Designing a nanobody against a glyoxalase-family protein

The target is a glyoxalase/fosfomycin resistance/dioxygenase domain-containing protein from Actinomycetes.

Target sequence: MSLDLIVVYTSRLDACHEFYASLGLTLVRERHGSGPEHYAATLADGTVVELYPARPDRLTGYLRLGLVLAADSPLPRGRHLLTDPDGRSVDVRVG

Starting nanobody, numbered sequentially: QVQLVESGGGLVQPGGSLRLSCAASGIDILVSRAGWYRQAPGKQRELVARSFLNLPPKYADSVKGRFTISRDNDKSTVYLQMNSLKPEDTAVYYCNIVDFGTARGLPQDSWGQGTQVTVSS

Predicted complex (target, then binder):
């Protein structure tokens, strides 16, 4: 079993895009049919992560993510606990 | 308590240069988005420059090639180098820092009190 897709619903799409892009995710802007603009990134293991706009009653809410970044990250080697624009914990490990 | 103290503003002739500094205390600016904004009388505050981790620095079109944002993370200080200054650059300049390194809920958004830059002959 492997993770194929995770969708993070947010009312702060642009802020979340900037935050996750700042960590090194290559987020591609997408729009399918008449649906809303959203962002997608494919991780090194093939997992797709989407940032998707939603109303407050459909937000993903609290979620803790563990991300492993490449050694060329601007963050020092080791572990960093960050908070994304929606208050989610993002546990980052570098190198 | 987060405190942001801007310095380096003043009166300068057109074509001159200034370097603004924003000394931050109470936060680690490494995992922060740092920015400079400006507001001229009767106008809305506008983004001038922004720096955030892996992202290329963002600049207002009116200042590209003339202004450079930089930071010294060890000194918790953000800089704005302003070259080839024009009268249109006259404004109060504000430092903004958004700290994503806190584990106590939402990221903390902090602003300085501003420093005046006046460009006139």
């Amino acid at each position: 079993m492997s993770l194929d897709l995770i969708v993070v619903y947010t009312s702060r799409l642009d802020a979340c895009h900037e935050f996750y892009a700042s960590l090194g995710l290559t987020l591609v802007r997408e729009r399918h049919g008449s649906g809303p603009e959203h962002y997608a990134a494919t991780l090194a293991d093939g997992t797709v992560v989407e940032l998707y706009p939603a109303r407050p009653d459909r937000l993903t809410g609290y979620l803790r993510l563990g991300l492993v970044l490449a050694a060329d990250s601007p963050l020092p080697r080791g572990r960093h606990l960050l908070t994304d624009p929606d208050g989610r914990s993002v546990d980052v490990r570098v190198g | 308590q987060v405190q942001l103290v801007e310095s380096g503003g003043g009166l300068v002739q057109p074509g001159g240069s200034l370097r603004l500094s924003c000394a931050a205390s109470g936060i680690d600016i490494l995992v922060s988005r740092a920015g400079w904004y400006r507001q001229a009388p009767g106008k809305q505050r506008e983004l001038v420059a922004r720096s955030f981790l892996n992202l290329p620095p963002k600049y207002a079109d009116s200042v590209k090639g003339r202004f450079t944002i930089s930071r010294d993370n060890d000194k918790s200080t953000v800089y704005l180098q302003m070259n080839s200054l024009k009268p249109e650059d006259t404004a109060v300049y504000y430092c903004n820092i958004v700290d994503f390194g806190t584990a106590r809920g939402l990221p903390q958004d902090s602003w300085g009190q501003g420093t005046q830059v006046t460009v006139s002959s």

All structures and effects described here come from computational predictions of the binding interface, not from measurements.

1. Problem: In the nanobody's CDR3, the Thr102 backbone hydrogen-bonds to target Thr83, and Leu106 rests on target Asp86. What does Thr102Arg/Leu106Trp do? Solution: This candidate is expected to be a much weaker binder. It has no reliable pose, so contacts cannot show which larger side chain is responsible. The starting nanobody remains the working design.

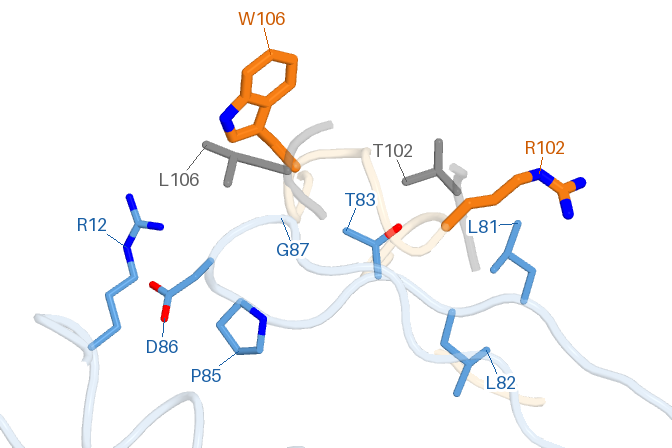
Thr102Arg/Leu106Trp laid onto the earlier pose near target Leu81, Thr83 and Asp86, with old side chains gray, new ones orange and target residues blue. Throughout, dashed lines are the polar contacts of just the one model drawn; the text counts only contacts that most of the models share.

2. Problem: CDR3's Pro107 lies against target Thr83, Asp84 and Pro85. Can Pro107Ile improve the fit? Solution: Weaker binding is expected. Isoleucine reaches only Thr83, and the binder's Leu106 loses target Asp86. Proline's ring probably holds the loop in shape.

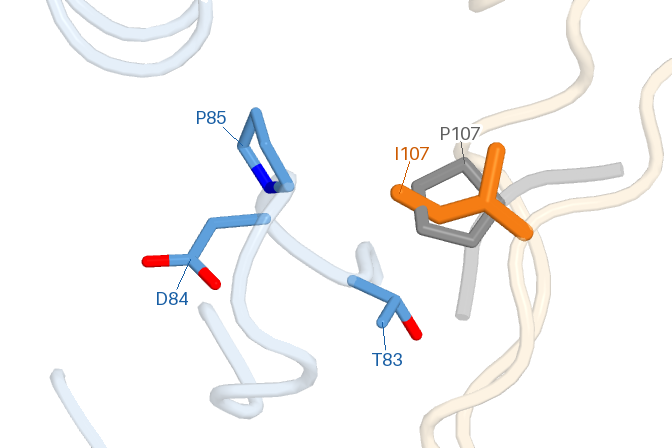
Pro107Ile beside target Thr83, Asp84 and Pro85.

3. Problem: Arg33 in CDR1 forms a salt bridge with Glu18 on a target helix. What follows from Arg33Ser? Solution: A much weaker binder is expected, with no dependable pose. Short, neutral serine cannot replace the charge pairing, which likely anchors the nanobody.

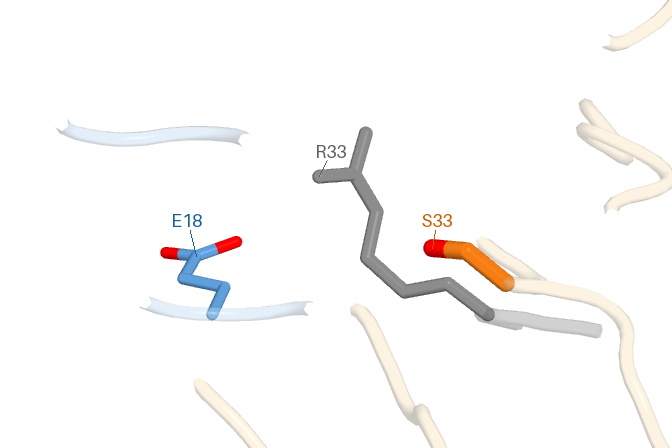
Arg33Ser with target Glu18.

4. Problem: Phe100 in CDR3 packs against target Phe19 and Pro85 and shares a backbone hydrogen bond with Thr83. How does Phe100Met fare? Solution: It is expected to bind far more weakly, and its placement is uncertain. Methionine is hydrophobic but flexible, and this site probably needs a flat ring.

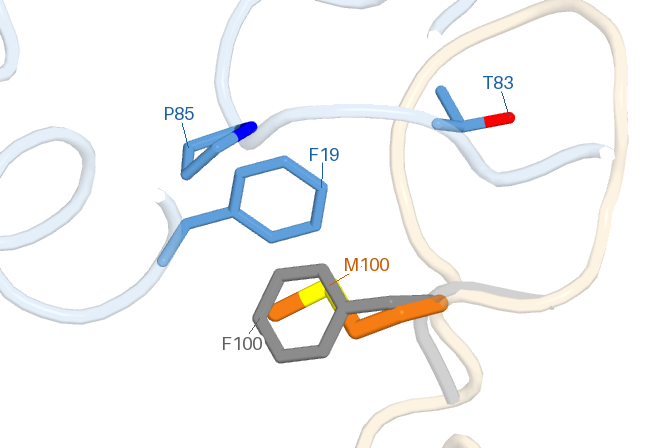
Phe100Met with target Phe19, Thr83 and Pro85.

5. Problem: CDR2's Phe52 covers target Glu18, Phe19 and Ser22, while CDR3's Gly105 grazes Thr83 and Gly87. What about Phe52His/Gly105Glu? Solution: Expect a much weaker binder. No convincing pose emerges. A more polar ring may suit the helix poorly, or glutamate may disturb CDR3.

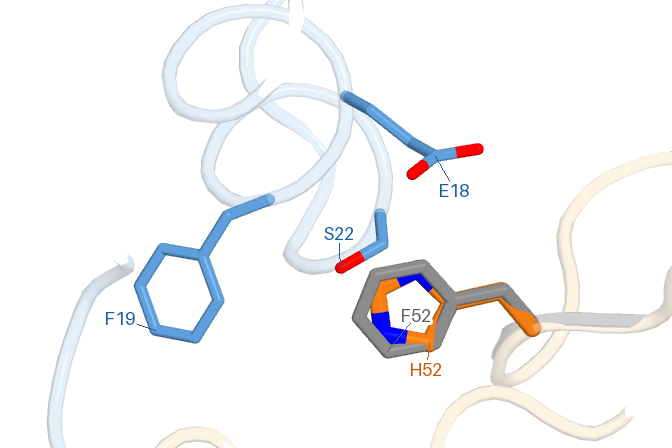
Phe52His laid onto the earlier pose by target Glu18, Phe19 and Ser22.

6. Problem: In CDR2, Leu53 touches target Ser22, Pro74 and Leu75, and Leu55 touches Ala21 and Ser22. Does Leu53Phe/Leu55Tyr pack better? Solution: The pair is expected to make a far weaker binder, whose pose is unresolved. One or both rings may be too bulky here.

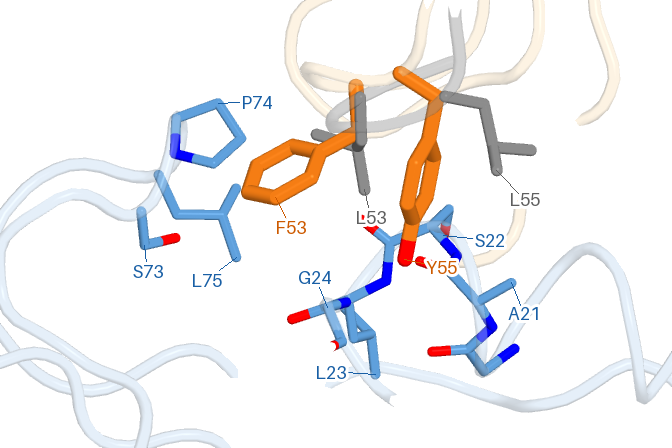
Leu53Phe/Leu55Tyr laid onto the earlier pose near target Ala21, Ser22, Pro74 and Leu75.

7. Problem: Phe52 sits on target Glu18, Phe19 and Ser22. What happens with Phe52Leu? Solution: The candidate is expected to be a weaker binder. Leucine keeps Glu18 and Ser22 but misses Phe19. The binder's Leu53 also loses target Pro74, and Asn54 loses its hydrogen bonds to Ser22, suggesting that the phenyl ring seats the whole of CDR2.

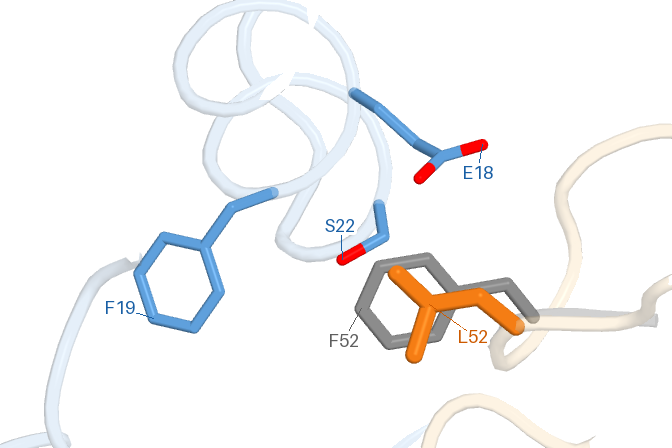
Phe52Leu with target Glu18, Phe19 and Ser22.

8. Problem: Leu106 leans on target Asp86. Does Leu106Ile make a difference? Solution: It is expected to be a stronger binder and becomes the working design. Isoleucine only brushes target Pro85 and Gly87, so contacts do not explain the gain. Its branching near the backbone may steady CDR3.

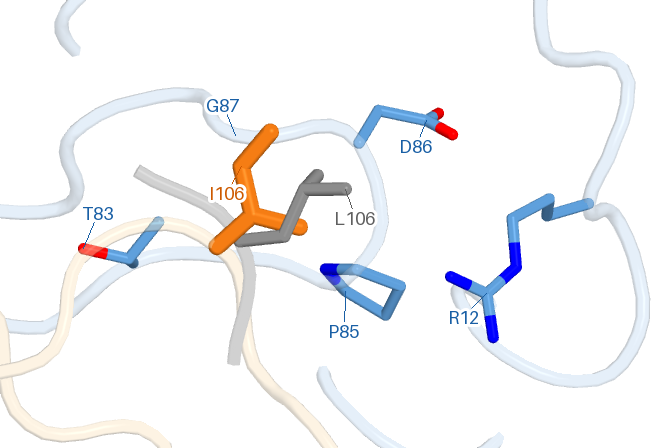
Leu106Ile near target Pro85, Asp86 and Gly87.

9. Problem: CDR1's Asp28 has no lasting target contact. CDR2's Asn54 packs on target Ser22 and Pro74, pairs backbones with Ser22, and hydrogen-bonds to the backbones of Ser22 and Leu23. What does Asp28Asn/Asn54Ala do? Solution: A stronger binder is expected, and both mutations carry forward. Asn28 remains out of contact. Ala54 keeps the backbone pairing and Pro74, while the binder's Leu55 loses a contact with target Glu18. Asparagine's side-chain bonds seem dispensable, but the contacts neither explain the gain nor assign it to one mutation.

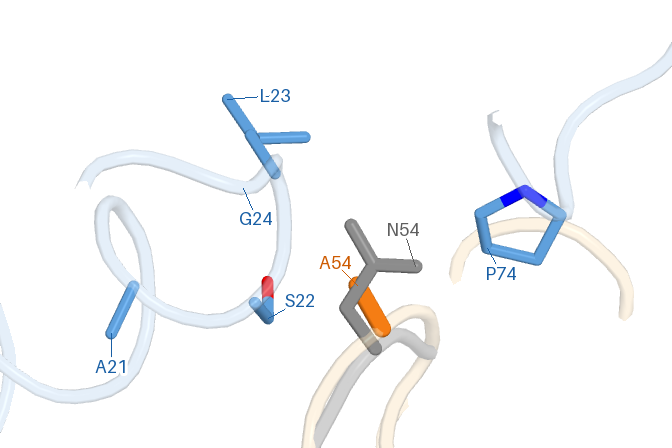
Asn54Ala with target Ser22, Leu23 and Pro74.

10. Problem: Phe52 meets target Glu18, Phe19 and Ser22, and Ala54 meets Ser22 and Pro74. How does Phe52Tyr/Ala54Val compare? Solution: It is expected to be a much weaker binder, with no trustworthy pose. Either the added hydroxyl or valine's branch could crowd CDR2 against the helix.

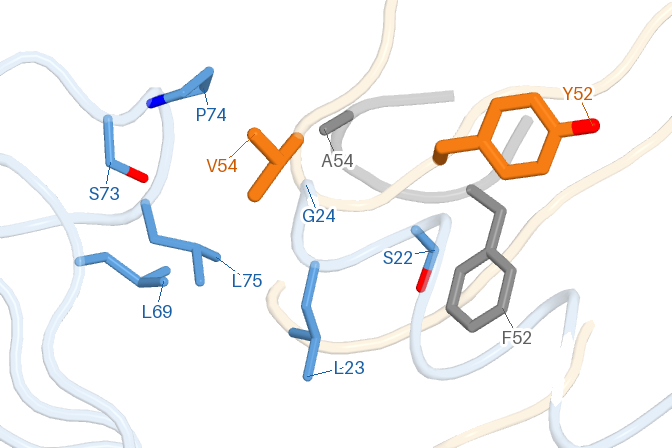
Phe52Tyr/Ala54Val near target Ser22, Leu23 and Pro74.

11. Problem: Phe52 packs on target Glu18, Phe19 and Ser22, while Ile106 skims Arg12 and Pro85 through Gly87. What comes of Phe52Ile/Ile106Arg? Solution: The expectation is a weaker binder. Ile52 misses Phe19, as leucine did. Arg106 packs against target Arg12, Pro85 and Asp86, but brings two positive charges together. Both lost packing and repulsion may contribute.

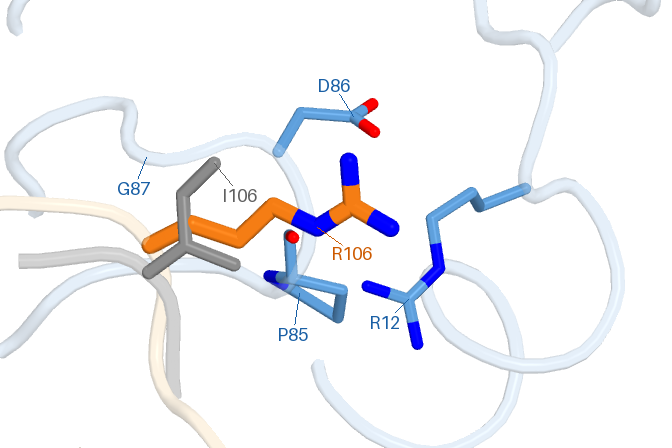
Ile106Arg with target Arg12, Pro85, Asp86 and Gly87.

12. Problem: Leu53 contacts target Ser22, Pro74 and Leu75, and Pro107 now contacts Thr83 and Asp84. What is the effect of Leu53Tyr/Pro107Ile? Solution: A far weaker binder is expected, and no pose is credible. Pro107Ile was already unfavorable alone, and a ring at 53 may add crowding.

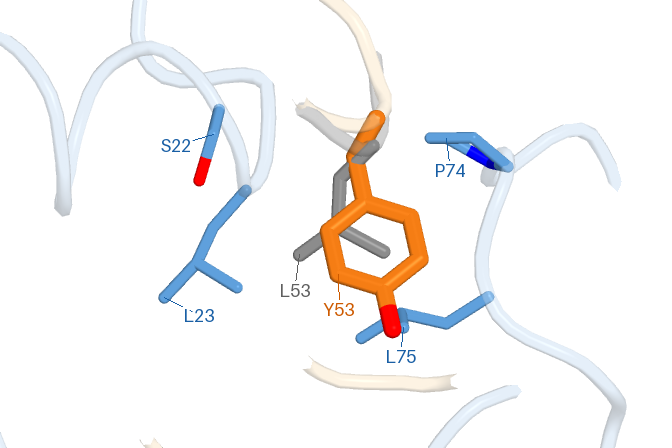
Leu53Tyr with target Ser22, Pro74 and Leu75.

13. Problem: Phe100 packs on target Phe19 and Pro85 and pairs backbones with Thr83, while Thr102 now rests on Leu81 and Leu82. How does Phe100Tyr/Thr102Arg perform? Solution: This is expected to be a stronger binder, and it becomes the working design. Tyr100 preserves phenylalanine's contacts. Arg102 packs on target Leu81, Leu82 and Ser89, pairs backbones with Leu81, hydrogen-bonds to the Leu82 and Val90 backbones, and forms a salt bridge with Asp91. This network plausibly outweighs repulsion from nearby target Arg64, though neither mutation is tested alone. In hindsight, tryptophan looks the likelier problem in candidate 1, although the background differs.

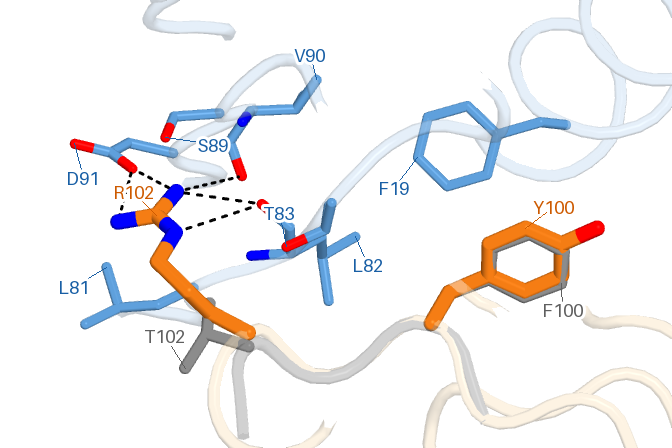
Phe100Tyr/Thr102Arg with target Phe19, Leu81, Leu82, Ser89 and Asp91.

14. Problem: Phe52 and Tyr100 both touch target Phe19, with the former also on Glu18 and Ser22 and the latter on Thr83 and Pro85. What about Phe52Asp/Tyr100Asn? Solution: Expect a much weaker binder, without a settled pose. Small polar groups probably cannot replace the rings' packing, and aspartate may repel Glu18.

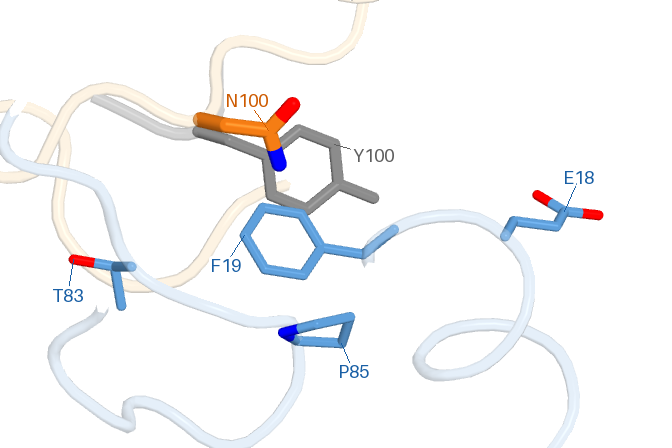
Tyr100Asn with target Glu18, Phe19, Thr83 and Pro85.

15. Problem: Ala54 pairs backbones with target Ser22 and touches Pro74, while Gly105 just reaches Thr83. Does Ala54Ser/Gly105Lys help? Solution: The candidate is expected to be a weaker binder. Ser54 adds a hydrogen bond to the Ser22 backbone, and Lys105 still only grazes Thr83. The binder's Arg102 moves away from target Arg64 and trades its Leu81 contacts for a backbone hydrogen bond to Thr83. Replacing glycine may have reshaped CDR3.

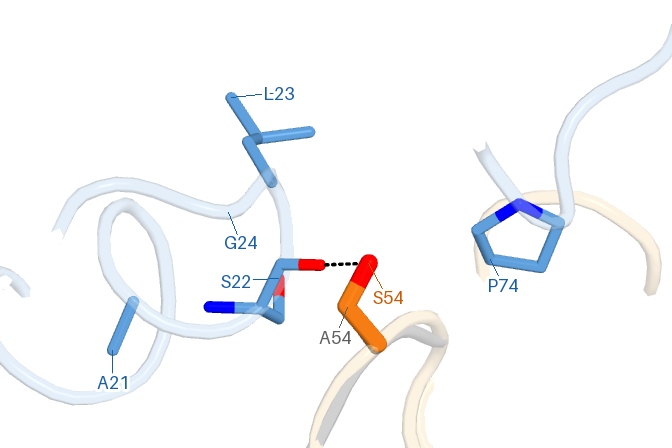
Ala54Ser with target Ser22, Leu23 and Pro74.

16. Problem: Leu55 lies on target Ala21 and Ser22, and Arg102 bridges the strands carrying Leu81 and Asp91. What does Leu55Arg/Arg102Tyr do? Solution: A much weaker binder is expected. Arg55 keeps leucine's partners, but Tyr102 holds only Leu81, forfeiting the salt bridge. The binder's Phe52 also loses target Glu18, and Ala54 loses its bond to Ser22. Both loops seem to loosen.

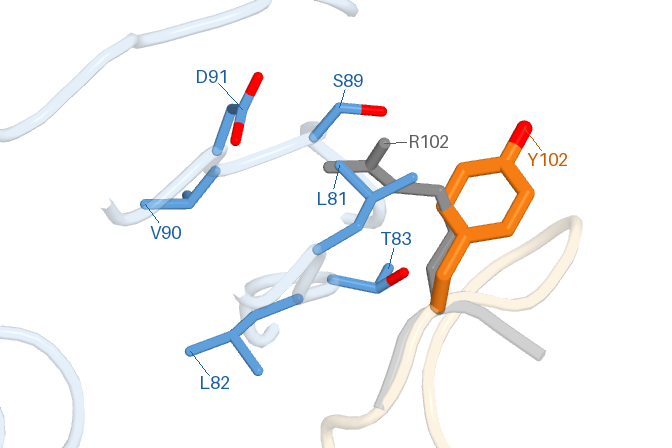
Arg102Tyr with target Leu81, Leu82, Ser89 and Asp91.

17. Problem: Pro107 packs against target Thr83, Asp84 and Pro85. How does Pro107His fare? Solution: It is expected to be a far weaker binder. Histidine makes no persistent target contact, and the binder's Arg102 loses its hydrogen bond to target Leu82 and its packing on Ser89. Again, proline appears to organize the loop.

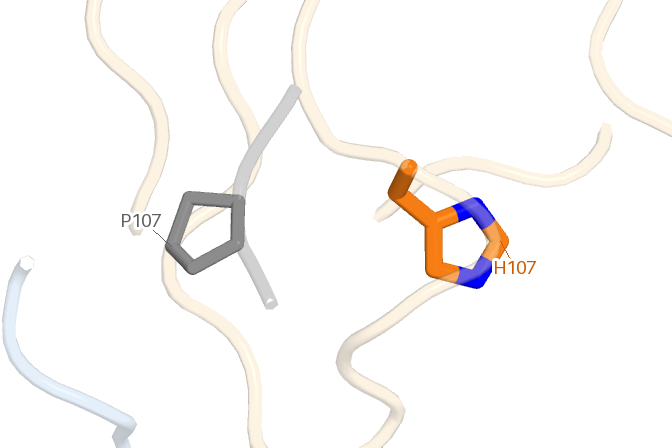
Pro107His, with the earlier binder laid onto the new pose.

18. Problem: Arg102 engages target Leu81, Leu82 and Ser89 through Asp91, while Gly105 lightly touches Thr83. What results from Arg102Trp/Gly105Lys? Solution: Expect a weaker binder. Trp102 keeps Leu81 and Ser89 but loses Leu82, Val90 and the Asp91 salt bridge. Lys105 merely brushes Thr83 and Gly87. A ring probably cannot replace arginine's polar bonds, though lysine may share the blame.

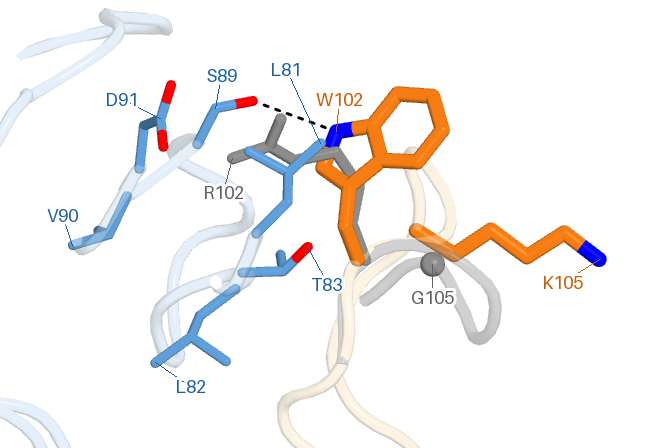
Arg102Trp/Gly105Lys with target Leu81, Leu82, Ser89 and Asp91.

The best design is candidate 13, carrying Asp28Asn/Asn54Ala/Phe100Tyr/Thr102Arg/Leu106Ile. It has a confidently predicted interface and is expected to be a much stronger binder than the starting nanobody.

Final sequence: QVQLVESGGGLVQPGGSLRLSCAASGINILVSRAGWYRQAPGKQRELVARSFLALPPKYADSVKGRFTISRDNDKSTVYLQMNSLKPEDTAVYYCNIVDYGRARGIPQDSWGQGTQVTVSS

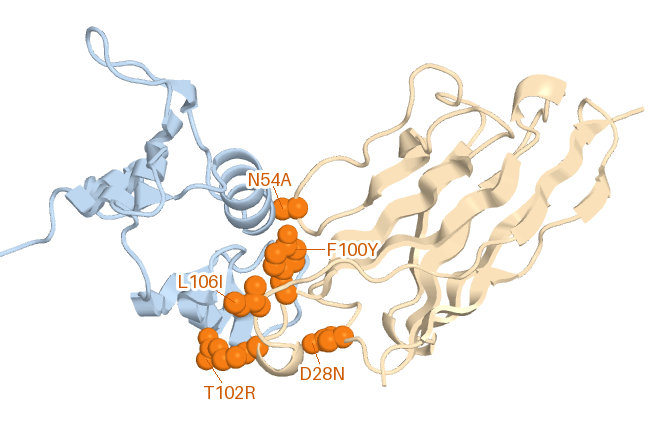
The final complex, with the target pale blue, the binder pale orange and side chains that differ from the start as orange spheres.

At the target's helix, the predictions favor binder Arg33 and Arg50 paired with Glu18, and phenylalanine at 52 reaching Phe19. They favor compact hydrophobic neighbors in CDR2: leucines at 53 and 55, and alanine at 54 with its backbone bonded to target Ser22. Binder Leu30 and Val31 add packing on target Leu75, Pro76 and Leu82, though these two positions, like Arg50, are never varied.

Along the target's strands, the predictions favor an aromatic ring at binder position 100, arginine at 102 reaching target Asp91, glycine at 105, isoleucine at 106 and proline at 107. They disfavor removing Arg33 or replacing Phe52, Pro107 or the ring at 100. On the less certain evidence of paired mutations, they also disfavor bulkier residues at 53 to 55, rings at 102, charges at 105, and arginine at 106 beside target Arg12.